# Redesigning a minibinder against molybdenum cofactor guanylyltransferase

The target was molybdenum cofactor guanylyltransferase: MTEKSGRSYTTSHRRNHSMTMPLPPCSVLLLAGGRGQRMGGHDKGLLEWRGKPLIAHLHAVTRPITSDLIISCNRNTERYALYADHVVHDDRPDFPGPLAGIRAGLAVARHGWLLILPCDAPLVDAALLYSMRQHASAHPERPLLLRQGQQWEPLFCLIPKSLEPALERAWQDGERSPRRVFLAHEATVLQCASGDSRLANLNTPRLLEQFPT

The starting minibinder was: MLAELEEEFNALYDRMTPEEQEEVSEIFKDRMQVIEAARKEDPAAYEELIQALRQFIRALRRRLAAR

The two are predicted to dock like this:
């Protein structure tokens, strides 16, 4: 139960109202960066799947839930800017991995929560995002990680902006794993079934075969 | 102000290929829905979303100029 403002009467809250109250605002960060540019690979977020770039699928499901949509990328900035309110870069010369993009997005996030998704999971749906936000609101100030079966999914997470100083300390100490940072700060877990298609990424051969373009 | 941005978008839209038009029209529609929702309920978000819309239009203009 959130504290009520002011000196209004305090009455028993009806359970129905808690189910219909708006969830706390969140910024959304889509991770489209990486080392593909340095290794000559394609920009995964712009690969087409079912007639649209992967980032467009994530844009469609995330746009309605936030006023602060952020994309982390290192190339194709003008294309990604079409899909975001802000574009950030993680152009560290030492190849920092996904935690660098998370740092960059967290620095500009306007809301107290940052919902993070990888760009290569086009089957993310509104129900998953709602479950993540509902779970996080029940566990304030703790990061949320997803897990499917026995497998951690650390790029599907929802973190409080108040984690930023701790994330910065871990980064300065050489940490590069989002999973290790979040677990060190009492992350809660949203458990999904093994093989949940909403968490499948484009690199999975079965996703490509089961969901052709 | 919003109407002026819509006019600028329409002018750029008319210069695009059908494939570009399809992609951009969905993005623009989605942005307008979020902007309209914020107008009554979140004035600070509304102002920021208006600035983001300006950046979107600038990005479209640069993209068209580059080809």
């Amino acid at each position: 139960m959130t504290e009520k403002s002011g000196r209004s009467y305090t009455t028993s809250h009806r359970r129905n109202h808690s189910m219909t109250m708006p969830l706390p605002p969140c910024s959304v960060l889509l991770l489209a960066g990486g080392r593909g540019q340095r290794m000559g690979g394609h920009d995964k977020g712009l690969l087409e799947w079912r007639g649209k770039p992967l980032i467009a699928h994530l844009h469609a499901v995330t746009r309605p839930i936030t006023s602060d949509l952020i994309i982390s990328c290192n190339r194709n900035t003008e294309r990604y800017a079409l899909y975001a309110d802000h574009v950030v870069h993680d152009d560290r010369p030492d190849f920092p991995g996904p935690l660098a993009g998370i740092r960059a997005g967290l620095a500009v996030a306007r809301h107290g929560w940052l919902l993070i998704l990888p760009c290569d999971a086009p089957l993310v749906d509104a129900a998953l995002l709602y479950s993540m936000r509902q779970h996080a609101s029940a566990h304030p100030e703790r990061p949320l990680l997803l897990r499917q079966g026995q497998q951690w999914e650390p790029l599907f997470c929802l973190i409080p902006k108040s984690l930023e100083p701790a994330l910065e300390r871990a980064w300065q100490d050489g940490e590069r794993s989002p999973r290790r940072v979040f677990l060190a700060h009492e992350a809660t877990v949203l458990q999904c079934a093994s093989g949940d298609s909403r968490l499948a990424n484009l690199n999975t051969p079965r996703l490509l075969e089961q969901f052709p373009t | 102000m919003l109407a002026e941005l819509e006019e600028e978008f329409n002018a750029l839209y008319d210069r695009m290929t059908p494939e570009e038009q399809e992609e951009v029209s969905e993005i623009f529609k989605d942005r307008m829905q979020v902007i309209e929702a914020a107008r009554k309920e979140d004035p600070a978000a509304y102002e920021e979303l208006i600035q983001a819309l300006r950046q979107f239009i600038r990005a479209l203009r640069r993209r068209l100029a580059a080809r």

Every structure and binding outcome here was a prediction, with no measured affinity behind it.

## V34N/E48Q

Our first candidate, V34N/E48Q, ranked lower than the starting design. Binder Val34, in helix 2, had rested against target Arg63, while binder Glu48, in helix 3, had grazed target Arg110. The variant could not be placed reliably on the target, so neither replacement could be singled out.

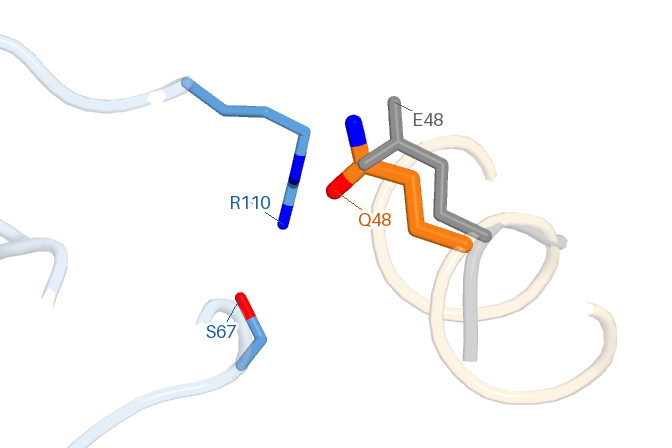
E48Q overlaid on the earlier pose, with the old side chain gray, the new one orange, and target Ser67 and Arg110 blue. These views use one predicted model apiece and draw its polar contacts as dashes; the description keeps to bonds found in a majority of the models.

## E23N/E26K

With E23N/E26K, computed binding went down. In helix 2, Glu23 had formed a salt bridge with target Arg79 and a hydrogen bond with target Tyr83, while Glu26 had paired with target Lys52. No dependable pose emerged, but removing acids opposite basic residues plausibly cost attraction.

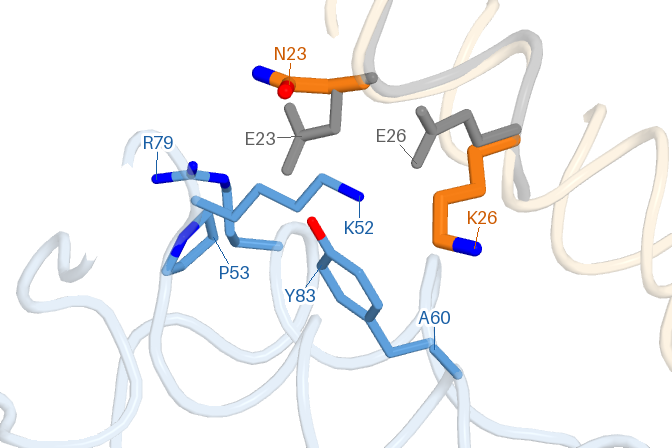
E23N/E26K on the earlier pose, with target Lys52, Arg79 and Tyr83.

## E48Q/L60Y

E48Q/L60Y scored below the start, which remained the running best. Binder Leu60, in helix 3, had leaned on target Leu82, and binder Glu48 had just reached target Arg110. The new pose was uncertain. Glutamine at 48 had now appeared in two lower-ranking candidates, but never alone.

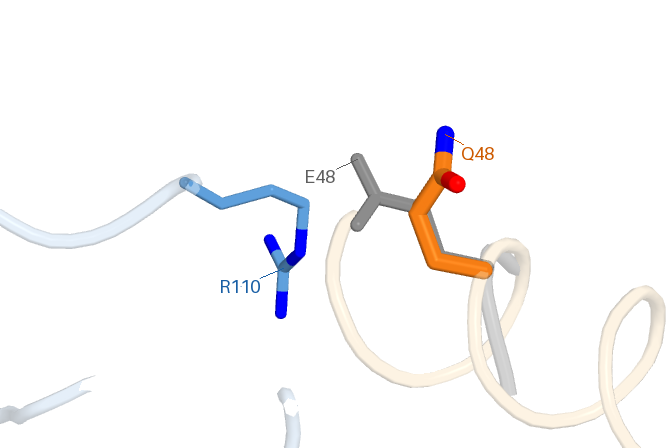
E48Q on the earlier pose, beside target Arg110.

## D30V

The single replacement D30V was predicted to boost binding and became the running best. In helix 2, Asp30 had hardly met target His59 and Arg63, whereas valine nestled against both. Binder Val34 also gained packing with target Pro64, and binder Glu48 with target Ser67. Why would valine suit polar neighbors? Probably because a histidine ring and an arginine's hydrocarbon stem both offer packing surface.

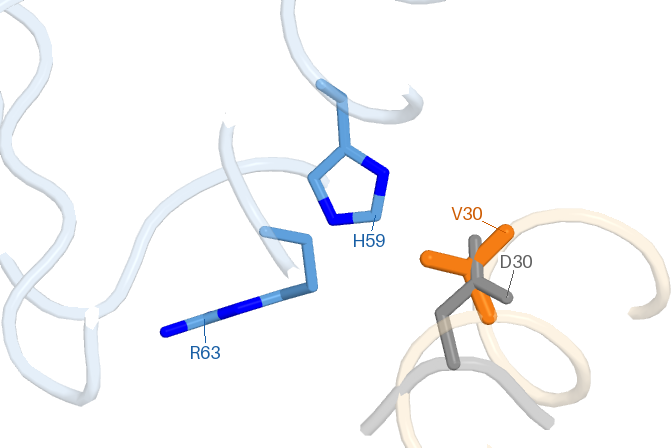
D30V with target His59 and Arg63.

## Q51A/A59L

Computed binding went up sharply with Q51A/A59L, and both helix 3 replacements were kept. Binder position 51 had no lasting contact before or after. Binder Ala59 had touched target Ala81, and leucine reached target Leu82 as well. Meanwhile, binder Leu60 left that Leu82, and binder Arg63 no longer sat near the like charge of target Arg79. Better hydrophobic coverage and less repulsion were plausible reasons, though the replacements were never separated.

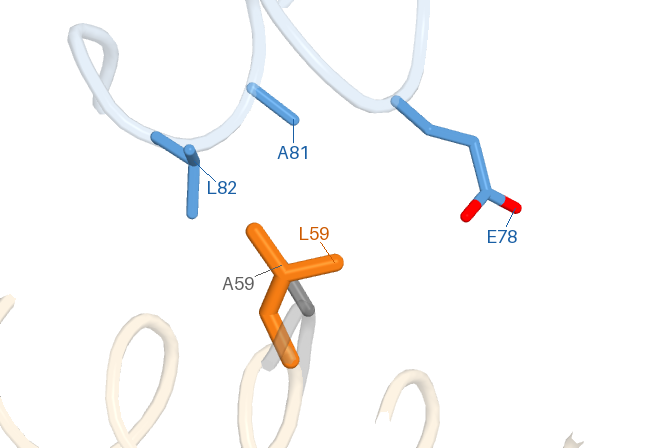
A59L with target Glu78, Ala81 and Leu82.

## E22K/K40G

E22K/K40G ranked higher and was carried forward. In helix 2, Glu22 had lacked a steady partner, but lysine hydrogen-bonded to the backbone of target Gly51. Binder loop position 40 made no stable contact either way. Elsewhere, binder Glu26 and Val30 gained packing with target Lys52 and Ala60, respectively. Binder Gln55 gained a hydrogen bond to the target backbone at Asp85, while binder Arg31 lost its own at Ala84. The benefit may have been spread across these adjustments.

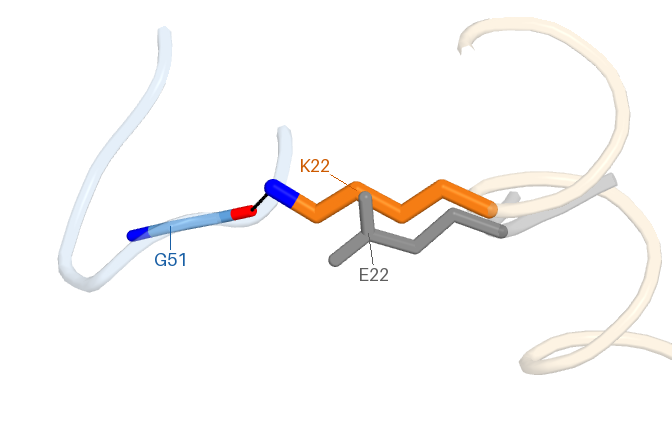
E22K with target Gly51.

## A52V

A52V was computed to be strongly unfavorable. Binder Ala52, in helix 3, had only brushed target Asp85, yet with valine no convincing complex formed. That light contact may have concealed a tight space, too small for a branched side chain.

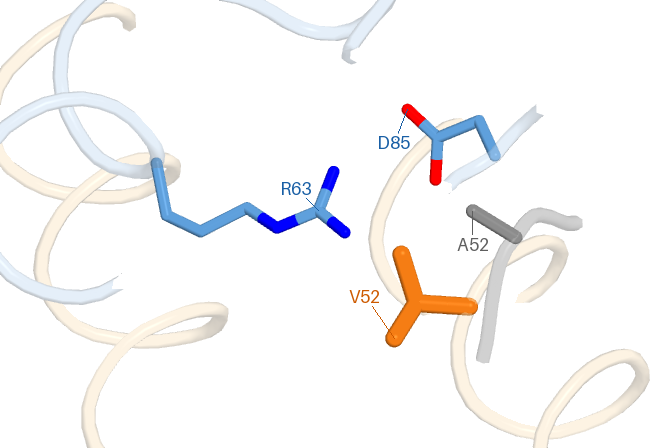
A52V on the earlier pose, with target Arg63 and Asp85.

## V34A/P43G

Next came V34A/P43G, which scored above the running best and replaced it. Binder Ala34 lay against target Arg63 and Pro64, as valine had, and position 43 in helix 3 remained without a steady contact. The pose shifted, and binder Lys22 lost its bond to target Gly51. These contacts did not explain the gain.

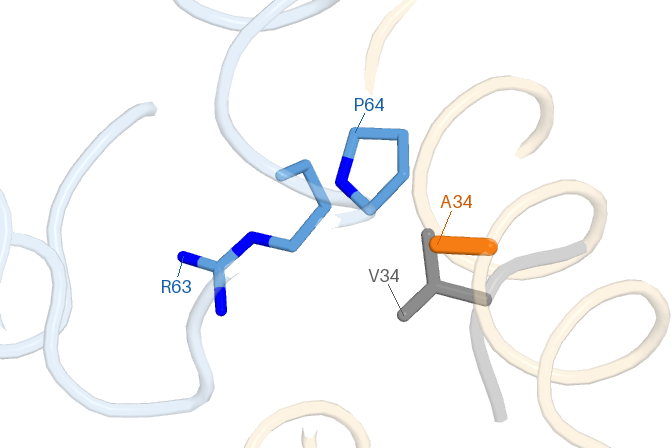
V34A with target Arg63 and Pro64.

## A52G

With A52G, computed binding went up, and the glycine stayed. Binder Ala52 had skimmed target Arg63 and Asp85, whereas glycine skimmed only Asp85. As the pose shifted, binder Lys22 and Arg31 regained their bonds to the target backbone at Gly51 and Ala84. Binder Glu48 formed a salt bridge with target Arg110, though binder Ala34 left target Pro64. Taken with the valine result, this suggested that less bulk let helix 3 settle more comfortably.

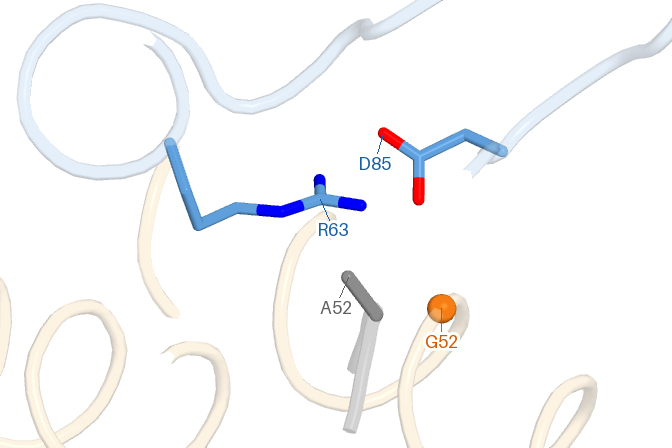
A52G with target Arg63 and Asp85.

## E26W

E26W ranked about level with the running best and was not adopted. Binder Glu26 gave up its salt bridge with target Lys52, and tryptophan spread over target Gly51, Lys52 and Pro53. Binder Lys22 also lost its backbone bond. New packing apparently balanced the lost polar contacts.

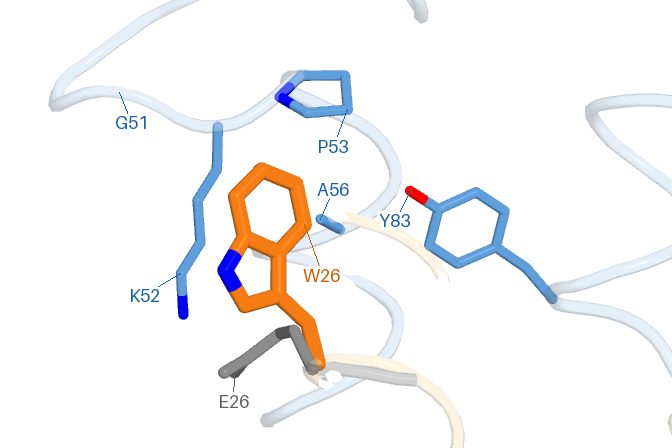
E26W with target Gly51, Lys52 and Pro53.

## E23Q/R63E

E23Q/R63E was predicted to diminish binding greatly. Binder Glu23 had engaged target Arg79 and Tyr83, whereas binder Arg63, in helix 3, had scarcely reached target Glu78 and Leu82. Without a trustworthy new pose, two explanations remained open: glutamine could not keep the salt bridge, and the new glutamate might have repelled target Glu78.

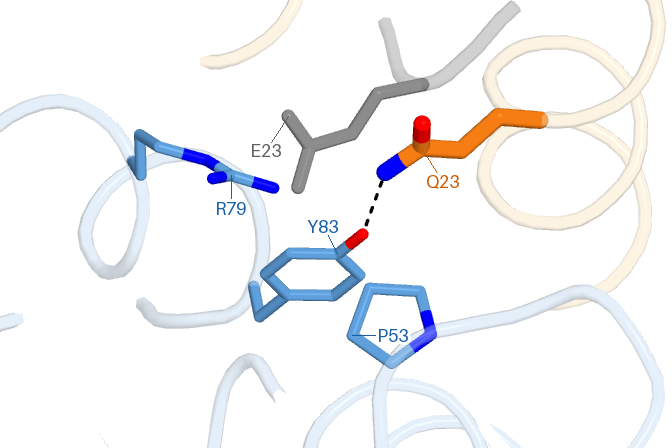
E23Q with target Pro53, Arg79 and Tyr83.

## I27Y/A45L

The candidate I27Y/A45L scored far below the running best. In helix 2, Ile27 had fitted against target Leu82 and Tyr83, and in helix 3, Ala45 had grazed target Ser67. Both replacements added bulk, so crowding was possible, but the variant's placement was too uncertain to tell.

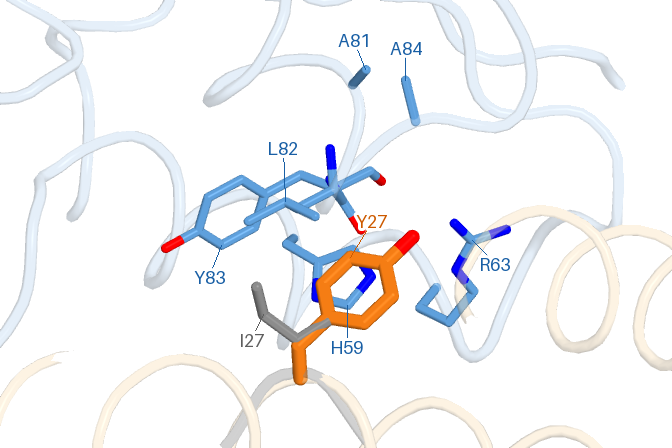
I27Y on the earlier pose, with target residues including Leu82 and Tyr83.

## R31Y

Computed binding went down steeply with R31Y alone. In helix 2, Arg31 had formed a salt bridge with target Asp85 and hydrogen bonds to the target backbone at Leu82 and Ala84, despite the nearby positive charge of target Arg63. Tyrosine instead packed against and hydrogen-bonded to that Arg63, and binder Glu48 lost a hydrogen bond to target His111. Relieving the repulsion seemed poor compensation for losing arginine's network.

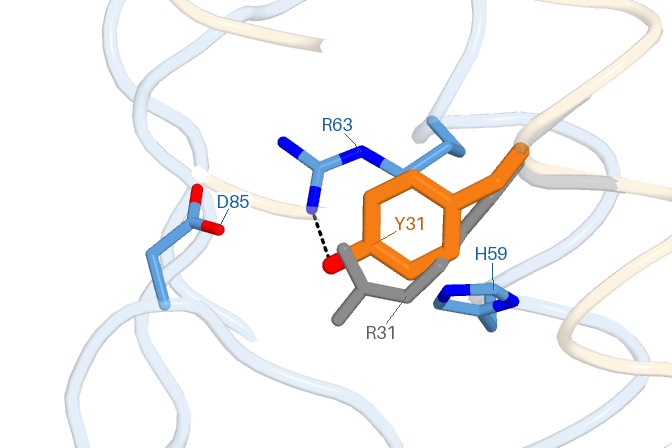
R31Y, with the old binder laid onto the new pose, near target His59, Arg63 and Asp85.

## E23L/A34F

E23L/A34F ranked far lower, and no reliable pose was found. Leucine could not reproduce binder Glu23's polar bonds to target Arg79 and Tyr83, and phenylalanine put a large ring where binder Ala34 had met target Arg63. Either could have been responsible.

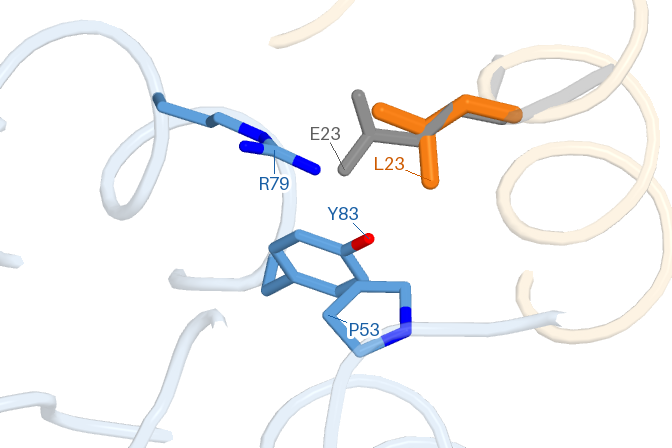
E23L on the earlier pose, with target Pro53, Arg79 and Tyr83.

## A45Q/Q55R

A45Q/Q55R left computed binding about unchanged, so the running best stood. Binder position 45 went from brushing target Ser67 to hydrogen-bonding with the backbone of target Pro64. Binder position 55 exchanged a backbone bond at target Asp85 for a salt bridge with it. Binder Glu26 gained packing with target Lys52, but binder Glu48 lost its bond to target His111. The new polar contacts perhaps only repaid the cost of displacing water and earlier bonds.

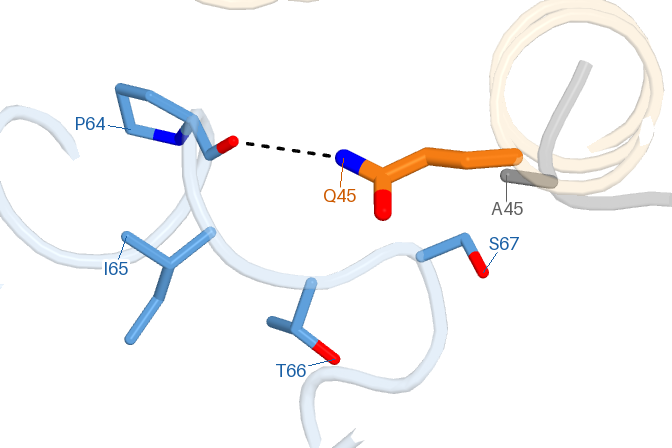
A45Q with target Pro64, Ile65, Thr66 and Ser67.

## E26D/R63K

E26D/R63K scored roughly even with the running best and was not kept. The shorter binder Asp26 preserved the salt bridge to target Lys52 and also packed against it. Binder Lys63 had no steady contact where arginine had made only marginal ones. Both charges were conserved, which probably explained the similar result.

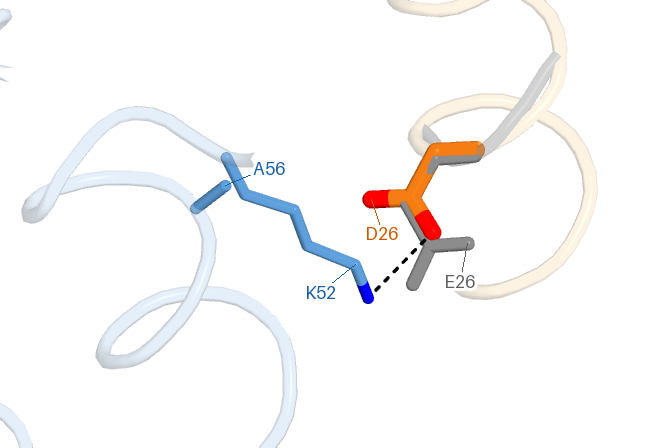
E26D with target Lys52 and Ala56.

## R31V/Q55H

R31V/Q55H was computed to be highly unfavorable. Binder Arg31 and Gln55 had both engaged target Asp85, and the variant had no credible pose. Valine could not supply arginine's salt bridge or hydrogen bonds, an explanation consistent with R31Y, although the histidine may have contributed.

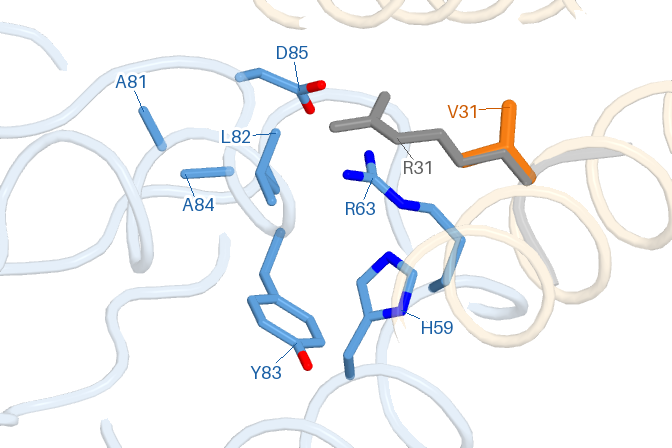
R31V on the earlier pose, with target Arg63, Leu82, Ala84 and Asp85.

## E22K/D30V/V34A/K40G/P43G/Q51A/A52G/A59L

The overall best was the design reached with A52G. It ranked far higher than the start, and its interface was predicted with confidence.

Its sequence was: MLAELEEEFNALYDRMTPEEQKEVSEIFKVRMQAIEAARGEDGAAYEELIAGLRQFIRLLRRRLAAR

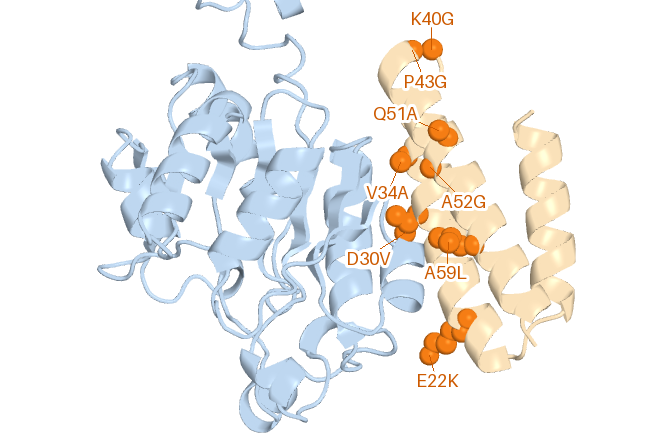
The whole final complex, with the target pale blue, the binder pale orange, and side chains that differ from the start as orange spheres.

So what did the predictions favor against this target? First came nonpolar packing: binder Ile27, Phe56 and Leu59 gathered around target Leu82, and binder Val30 covered target His59, Ala60 and Arg63. Of these, only valine's benefit was isolated.

Around that packing, the predictions favored matched polar partners. Binder Arg31, holding target Asp85 and the neighboring backbone, had the clearest support. Binder Glu23 faced target Arg79 and Tyr83, and every candidate that replaced it ranked lower, though always with a second replacement. Binder Glu48 and Leu49 met target Ser67, with the glutamate also reaching target Arg110 and His111, while binder Lys22 and Gln55 bonded to the target backbone. Binder position 26 was more tolerant, accepting either acid or tryptophan.

Finally, the predictions favored small residues in places: glycine at binder position 52 and, less certainly, alanine at 34. The changes to avoid in the binder were adding bulk at 52 and removing Arg31, and, on weaker evidence from paired replacements, neutralizing Glu23 or placing aromatic rings at 27, 34 or 60.